# A nanobody against a TusA-family protein: working through the interface

The target is a sulfurtransferase TusA family protein from Sporomusaceae; the binder is a nanobody.

Target sequence: MKRLDMRGLSCPIPLMKTKEAMDAGAVELEVVVDEPAAWENISKLAISQGWQWVCSAGEGEWTLTLRKNA
Starting binder sequence: DVQLVESGGGLVQPGGSLRLSCAASGRTLSDDIVGWFRQAPGKEREFVVAIYKGGGIYDAVSLEGRFTISRDNAKNTVYLQINSLRPEDTAVYYCASSLRDIPRPRFREEDFDYWGQGTLVTVSS

The predicted pose of the binder on its target:
Amino acid sequence: MKRLDMRGLSCPIPLMKTKEAMDAGAVELEVVVDEPAAWENISKLAISQGWQWVCSAGEGEWTLTLRKNA
Amino acid sequence: DVQLVESGGGLVQPGGSLRLSCAASGRTLSDDIVGWFRQAPGKEREFVVAIYKGGGIYDAVSLEGRFTISRDNAKNTVYLQINSLRPEDTAVYYCASSLRDIPRPRFREEDFDYWGQGTLVTVSS
Repeated sequence: MKRLDMRGLSCPIPLMKTKEAMDAGAVELEVVVDEPAAWENISKLAISQGWQWVCSAGEGEWTLTLRKNA
Repeated sequence: DVQLVESGGGLVQPGGSLRLSCAASGRTLSDDIVGWFRQAPGKEREFVVAIYKGGGIYDAVSLEGRFTISRDNAKNTVYLQINSLRPEDTAVYYCASSLRDIPRPRFREEDFDYWGQGTLVTVSS
């Protein structure tokens, strides 16, 4: 599993880095962001790519776990 | 008519577990966002967790991962597994569904279209 700490980075960087990891062959990712738009866009990306997503909302940050569907 | 019926509530001891069910009739939940809310005595109803139509899950980190949502499409039912129960988890638990396609977070009661009657969970001391 690959972990991406994207806190402190503005859209679209967290989305772009997540897509890059997917394209590079990752099958499971953990992505941490601190902007609401970032998790929303990454969840949309996951849906469009056939991946499952789970988002845990904390104070000012979100952790997404992304898993490629079989 | 659309109905959501919660079940599985009851009296439990601290540290115990319960699985709540939300069974739907009148529509297929697999196309909805389904969420669980709870309302403790004297408090506002608060969001617990939701499952999106694609299977994505959005939960409140303050619940420390003790609440797990799942969906059984064959039974048109959504479950909420509650583990490591504490007295502060005592509340009426409500199932709700939203017909809307959601790109944004769901935090408010106004975002849900259908509601169940609630099921009471009491954690003794």

Numbering simply runs along each chain as shown. Nobody has measured binding here: the structures and the effects described all come from a structure prediction model.

## The site

The target offers a helix carrying W39, E40, K44 and I47, beside strands carrying W53, V54, C55, S56, A57 and W62. In the starting model, the binder's CDR2 runs along the target strand. I57, D59 and V61 form backbone H-bonds there, Y52 packs on the target's W53, and Y58 covers W39, C55, A57 and W62 and H-bonds to W62. From CDR3, P105 packs on the target's W39 and E40.

Each step tests substitutions on the incumbent, the best design so far.

## CDR2 along the strand, CDR3 over the helix

Problem: Position 57 is in the middle of CDR2. Could I57W boost the binder's predicted avidity for the target?

Solution: No, it likely reduces binding, and the incumbent stays. I57 pairs through its backbone with the target's W53 and C55 and rests its side chain on V54. With W57 the model finds no settled placement. Tryptophan is greasy too but much larger, so size is the likelier problem.

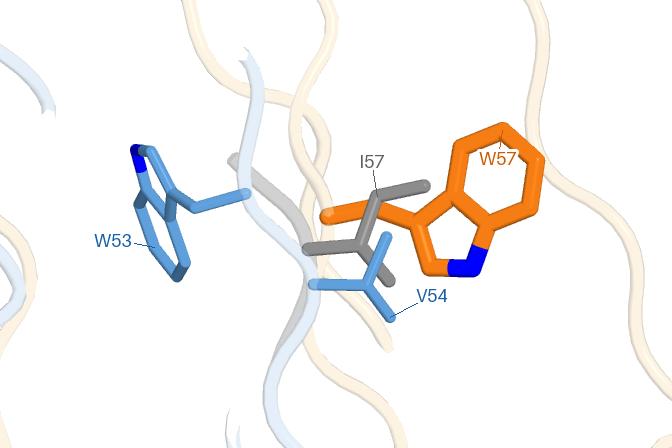
Close-up of I57W, with the old side chain in gray, the new one in orange and the target's W53 and V54 in blue. These views use one predicted model apiece and draw its polar contacts as dashes; the description keeps to bonds found in a majority of the models.

Problem: The next step combines I57Q in CDR2 with P103V and P105M in CDR3. Is this variant predicted to bind the target less well than the incumbent?

Solution: Yes, less well, so the incumbent is kept. I57 sits against the target's V54, P105 against W39 and E40, and P103 only grazes E40. None of the replacements gets a dependable position. Polar glutamine suits greasy V54 poorly, which may contribute, but the three effects cannot be separated.

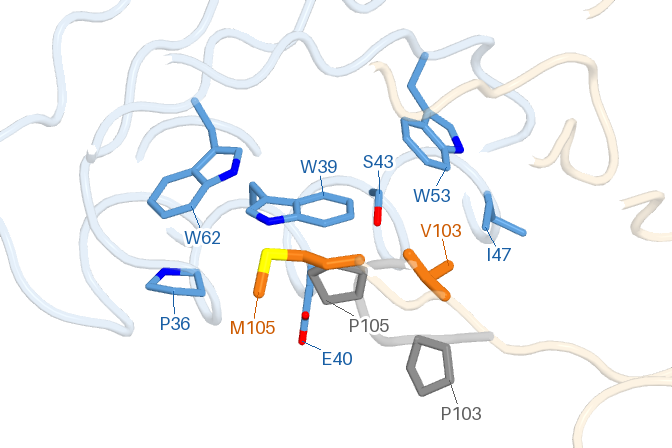
Close-up of P103V and P105M, with the target's W39, E40, W53 and W62 among the residues drawn.

Problem: G55 lies in the glycine-rich turn of CDR2. Would the binder be expected to bind better or worse after G55A?

Solution: Worse, apparently, and the substitution is dropped. G55 makes only slight contact with the target's W53, and the model cannot place A55 with confidence. The turn may need glycine's small size or flexibility, though the contacts do not show it.

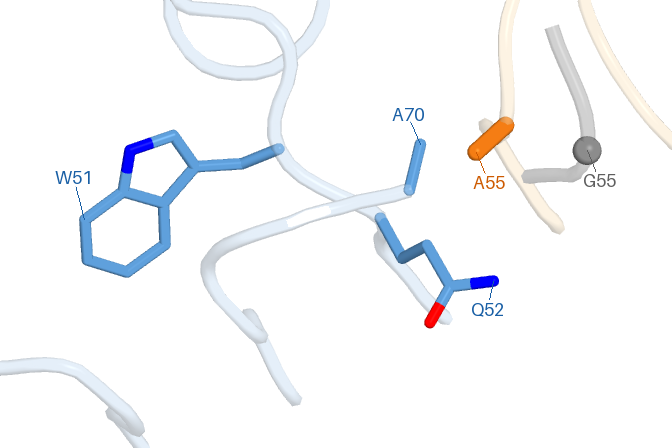
Close-up of G55A, with the target's W51, Q52 and A70 drawn.

Problem: Now G55I and Y58N in CDR2 are joined by R104L in CDR3. Could the set boost the binder's predicted avidity?

Solution: No, it likely reduces binding by a wide margin, and the incumbent stands. Y58 is the broadest contact here, covering the target's W39, C55, A57 and W62, while G55 and R104 lie at the fringes of W53 and E40. The variant has no trustworthy pose. Small, polar asparagine cannot replace tyrosine's aromatic surface, a plausible part of the loss, but the blame stays shared.

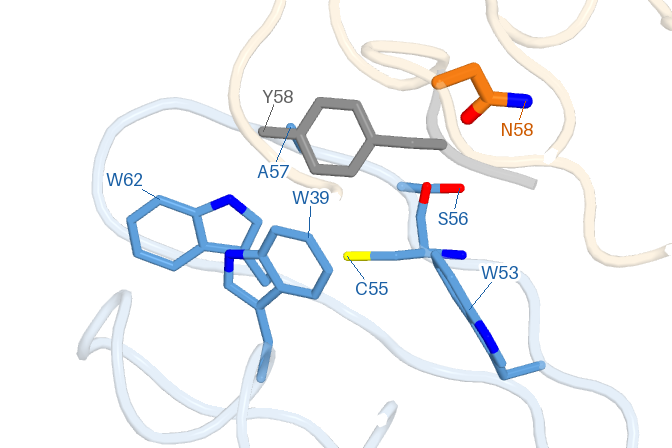
Close-up of Y58N, the variant laid onto the earlier design's pose, with the target's W39, W53, C55 and W62 among the residues drawn.

## Around the target's W39 and W53

Problem: Y52 opens CDR2. Is the Y52W variant predicted to bind the target less well than the incumbent?

Solution: No, just about as well, which is not enough to replace the incumbent. W52 still packs on the target's W53. Nearby, F107 gains packing on W39 while V61 loses S56. One large aromatic ring probably stands in for another.

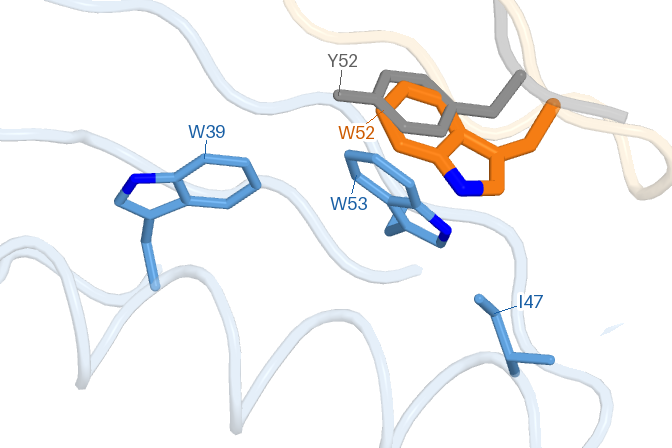
Close-up of Y52W, with the target's W39, I47 and W53 drawn.

Problem: F107 is in the later part of CDR3. Would binding be predicted to get better or worse after F107E?

Solution: Better, and F107E is carried forward in a new incumbent. Neither F107 nor E107 holds a steady contact with the target, so the gain has no direct explanation. Around it, Y58 adds packing on the target's W53 and P103 now packs on W39 and I47, while P105 lets go of W39. Perhaps a bulky greasy ring without a partner was simply a poor fit.

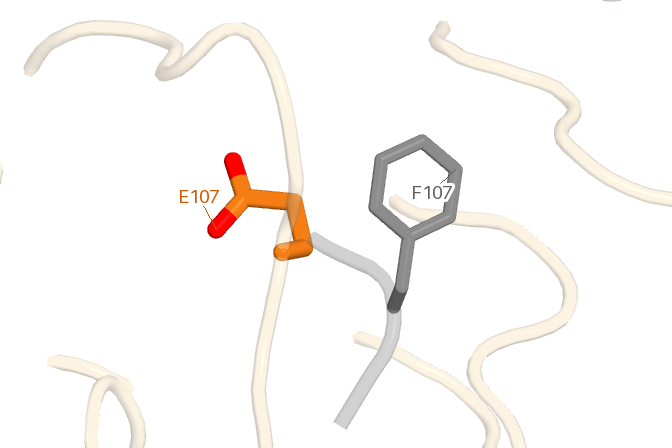
Close-up of F107E, where no target residue is close enough to be drawn.

Problem: Could Y58L, in CDR2, boost the new incumbent's predicted avidity for the target?

Solution: No, it likely reduces binding, and Y58 remains. The tyrosine packs on the target's W39, W53, C55, A57 and W62 and H-bonds to W62; L58 keeps only C55 and A57. P105 moves in on W39 and W62 and adds a backbone H-bond to W62, apparently without making up for the lost ring and its polar group.

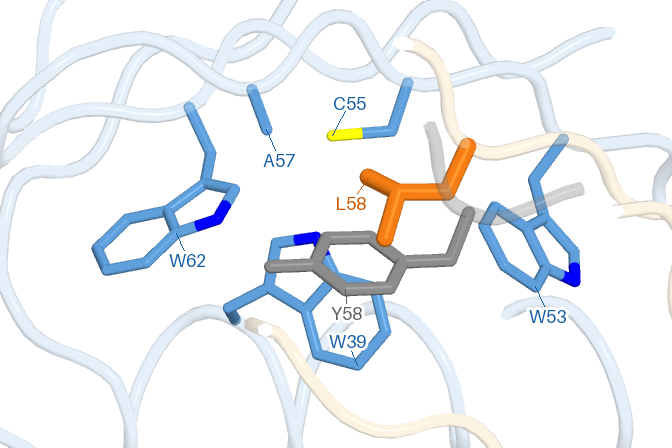
Close-up of Y58L, with the target's W39, W53, C55, A57 and W62 drawn.

Problem: Y58L is tried again, this time with P103F and R104K in CDR3. Is this variant predicted to bind the target less well than the incumbent?

Solution: No, it is predicted to bind far better, and all three substitutions join F107E in the new incumbent. L58 packs on the target's W53 and C55. F103 settles on K44 and I47, and K104 forms a salt bridge with E40, where R104 only brushed past. Y52 and P105 both gain W39, and P105 also gains W62, though I57 loses a backbone H-bond with W53 and its packing on V54. Y58L did not help alone, so the gain seems to depend on its CDR3 partners; which one matters more is unresolved.

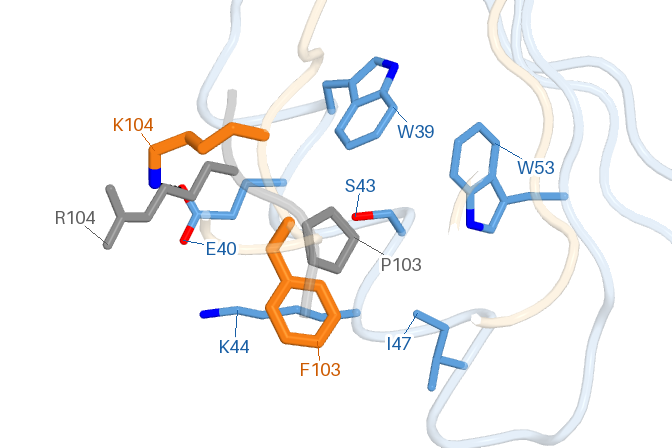
Close-up of P103F and R104K, with the target's W39, E40, K44 and I47 among the residues drawn.

## Position 58 and its CDR2 neighbours

Problem: Would the binder be expected to bind better or worse after L58P?

Solution: Far worse, apparently, so L58 stays. The leucine packs on the target's W53 and C55. With proline the whole pose changes, leaving P58 merely near Q52, R67 and N69. Proline's rigid backbone probably disturbs a stretch whose neighbours, I57 and D59, pair with the target strand.

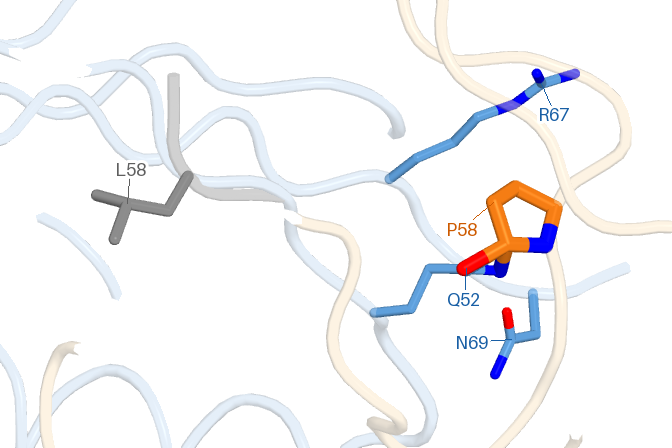
Close-up of L58P, the old binder laid onto the new pose, with the target's Q52, R67 and N69 drawn.

Problem: Three CDR2 positions change together: Y52N, G55D and L58K. Could they boost the binder's predicted avidity?

Solution: No, they likely reduce binding severely, and the incumbent holds. Y52 packs on the target's W39 and W53, L58 on W53 and C55, and G55 sits loosely by Q52 and W53. The variant yields no reliable pose. Polar and charged groups replace greasy contact surface, a likely reason overall, but the substitutions are not tested apart.

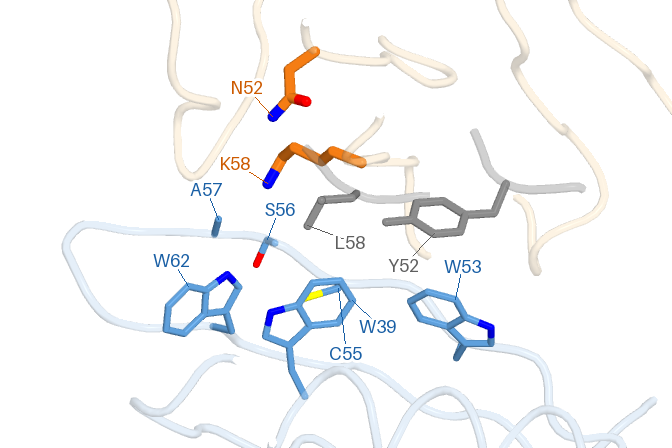
Close-up of Y52N and L58K, with the target's W39, W53, C55 and W62 among the residues drawn.

Problem: Y52F and G56D in CDR2 are combined with F103Y in CDR3. Is the variant predicted to bind the target less well than the incumbent?

Solution: Yes, much less well, and none of the three is kept. Y52 packs on the target's W39 and W53, F103 on K44 and I47, and G56 just touches W53. Afterwards no position can be trusted. Two of the changes swap similar rings, so the new charge at G56D is a suspect, but only a suspect.

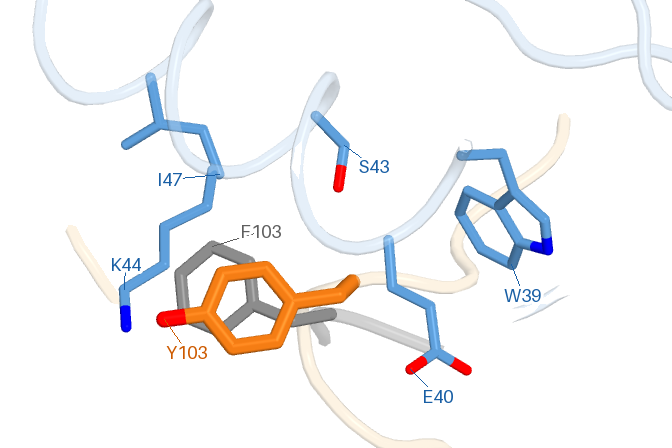
Close-up of F103Y, with the target's W39, E40, K44 and I47 among the residues drawn.

## The far part of CDR3 and the centre of CDR2

Problem: Would predicted binding be better or worse after E107V?

Solution: Neither, it should be similar, and E107 is retained. In this incumbent E107 H-bonds to the target's W62; V107 has no steady contact. Yet I57 regains its backbone H-bond with W53 and its packing on V54, and L58 reaches W39, while Y52 loses W39, V61 loses S56 and F103 loses K44. The gains and losses seem to offset each other.

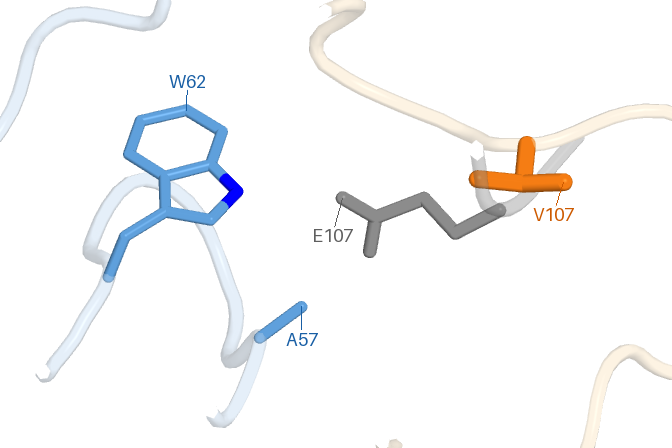
Close-up of E107V, with the target's A57 and W62 drawn.

Problem: Could I57R boost the binder's predicted avidity for the target?

Solution: No, it likely reduces binding sharply, so I57 remains. Oddly, R57 keeps the backbone H-bond with the target's C55, adds one with W53 and packs on V54. The contacts therefore do not explain the drop. A charge set against a greasy valine may carry a cost that they miss.

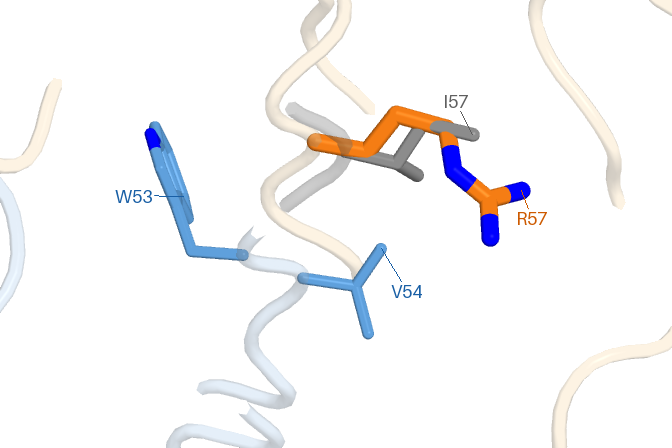
Close-up of I57R, with the target's W53 and V54 drawn.

Problem: I33V in CDR1 comes with L58Y in CDR2 and F103P in CDR3. Is this variant predicted to bind the target less well than the incumbent?

Solution: Yes, less well, and the incumbent is unchanged. Y58 recovers packing on the target's W39, A57 and W62 and the H-bond to W62, and I57 regains W53 and V54. But P103 trades K44 and I47 for W39 and W53, Y52 loses W39, and D59 loses its H-bond to S56. Position 33 has no steady contact either way. Losing the large ring at 103 may matter, though the step does not isolate it.

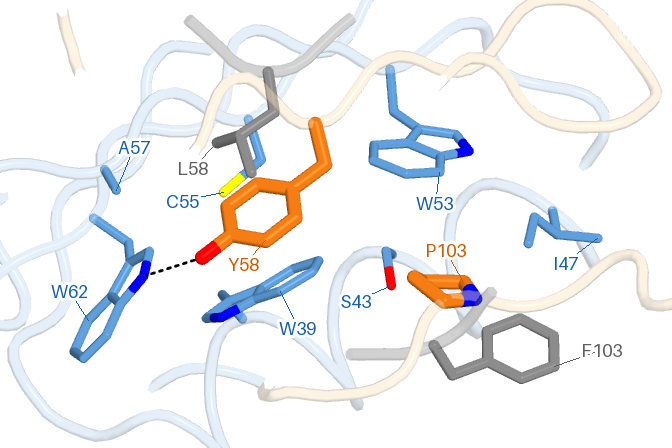
Close-up of L58Y and F103P, with the target's W39, I47, W53 and W62 among the residues drawn.

## Y52 and the tryptophan pair

Problem: Would the binder be expected to bind better or worse after Y52R?

Solution: Much worse, apparently, and Y52 stays. The tyrosine packs on the target's W39 and W53, whereas the model gives R52 no convincing place. A flexible charged chain is probably a poor substitute for an aromatic ring between two tryptophans.

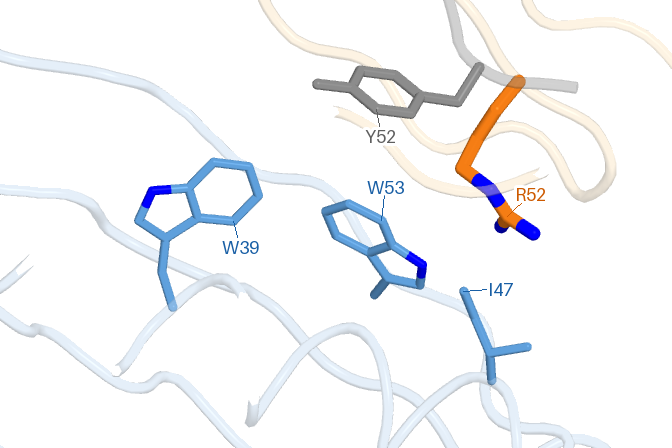
Close-up of Y52R, with the target's W39, I47 and W53 drawn.

Problem: Could Y52T, L58N and D59K, all in CDR2, together boost the binder's predicted avidity?

Solution: No, they likely reduce binding heavily, and all three are discarded. They replace the packing of Y52 and L58 on the target's tryptophans and the residue D59, which H-bonds to S56 and pairs by backbone with C55 and A57. No firm pose remains. Lost greasy surface and a reversed charge could both contribute, in unknown shares.

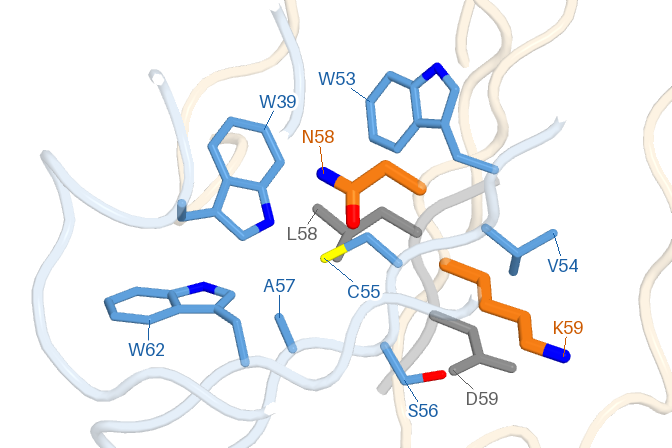
Close-up of L58N and D59K, with the target's W53, C55, S56 and A57 among the residues drawn.

Problem: Is the Y52H variant predicted to bind the target less well than the incumbent?

Solution: Yes, far less well, so the tyrosine is kept. H52 still packs on the target's W53 but loses W39, and K104 loses its salt bridge with E40; L58 gains only A57. Histidine is aromatic, but its smaller, more polar ring probably covers less.

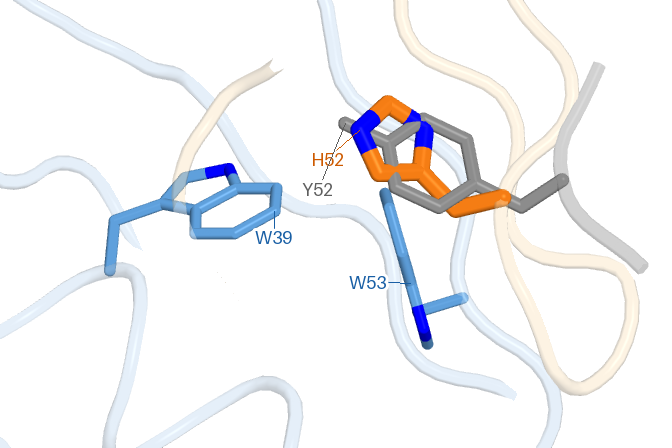
Close-up of Y52H, with the target's W39 and W53 drawn.

## CDR3 against the helix

Problem: Would predicted binding be better or worse after P105A?

Solution: Far worse, apparently, and P105 stays. The proline packs on the target's W39 and W62; A105 holds neither. Y52 also loses W39 and K104 its salt bridge with E40, while I57 and L58 pick up contacts with W53, V54 and W39. Alanine is probably too small to fill the space.

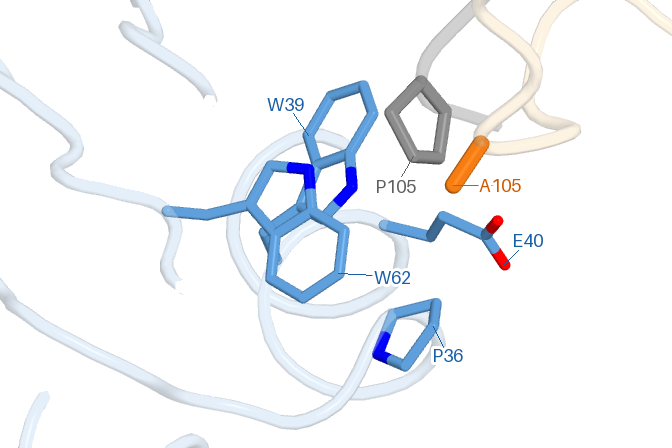
Close-up of P105A, with the target's P36, W39, E40 and W62 drawn.

Problem: Could F103Y, on its own, boost the binder's predicted avidity?

Solution: No, binding likely stays level, and F103 is retained. Both rings pack on the target's K44 and I47, so the added hydroxyl seems to be tolerated. This also makes F103Y an unlikely sole cause of the earlier collapse alongside Y52F and G56D.

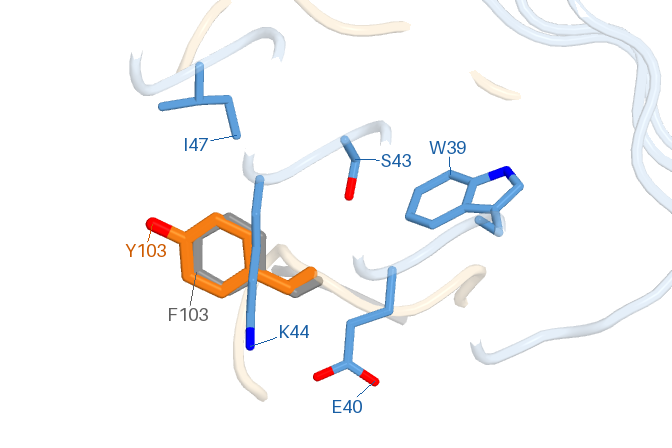
Close-up of F103Y, with the target's W39, E40, K44 and I47 among the residues drawn.

## The design that stands

The best design carries Y58L, P103F, R104K and F107E, and is predicted to bind far better than the start.

Final binder sequence: DVQLVESGGGLVQPGGSLRLSCAASGRTLSDDIVGWFRQAPGKEREFVVAIYKGGGILDAVSLEGRFTISRDNAKNTVYLQINSLRPEDTAVYYCASSLRDIFKPREREEDFDYWGQGTLVTVSS

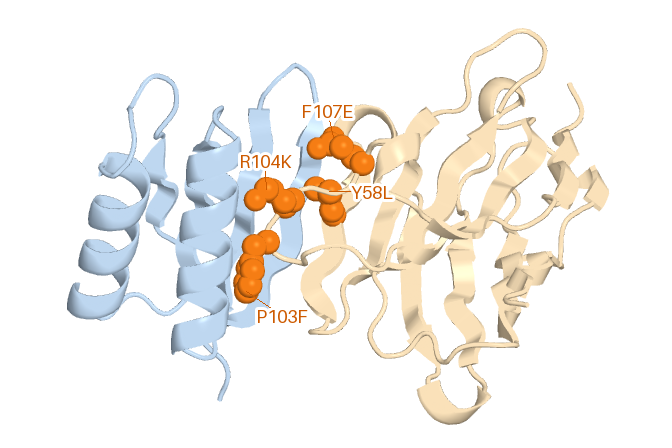
The whole final complex, with the target in pale blue, the binder in pale orange and the side chains that differ from the start as orange spheres.

## What this target wants from a binder

The predictions favor a large aromatic ring at position 52, against the target's W39 and W53. Tyrosine and tryptophan serve about equally; histidine and arginine do not. Phenylalanine remains unsettled, having been tried only in company.

Along the target strand, they favor keeping isoleucine at 57, where both a bulkier and a charged side chain fare worse. D59 looks worth keeping, although it was changed only within a group. Position 58 depends on context: tyrosine does better beside P103, while leucine succeeds beside F103 and K104. Proline there is best avoided. G55 is best left alone, since even alanine costs something.

Over the helix, they favor an aromatic ring at 103 for K44 and I47, a lysine at 104 facing E40, and proline at 105 between W39 and W62. The case for 103 and 104 rests on combined substitutions. At 107, glutamate improves on phenylalanine, but valine matches it, so the charge is probably not essential. D101 sits near E40 with the same charge, an untested spot that may merit attention.

Finally, a variant can keep or gain contacts and still be predicted to bind worse, as I57R shows.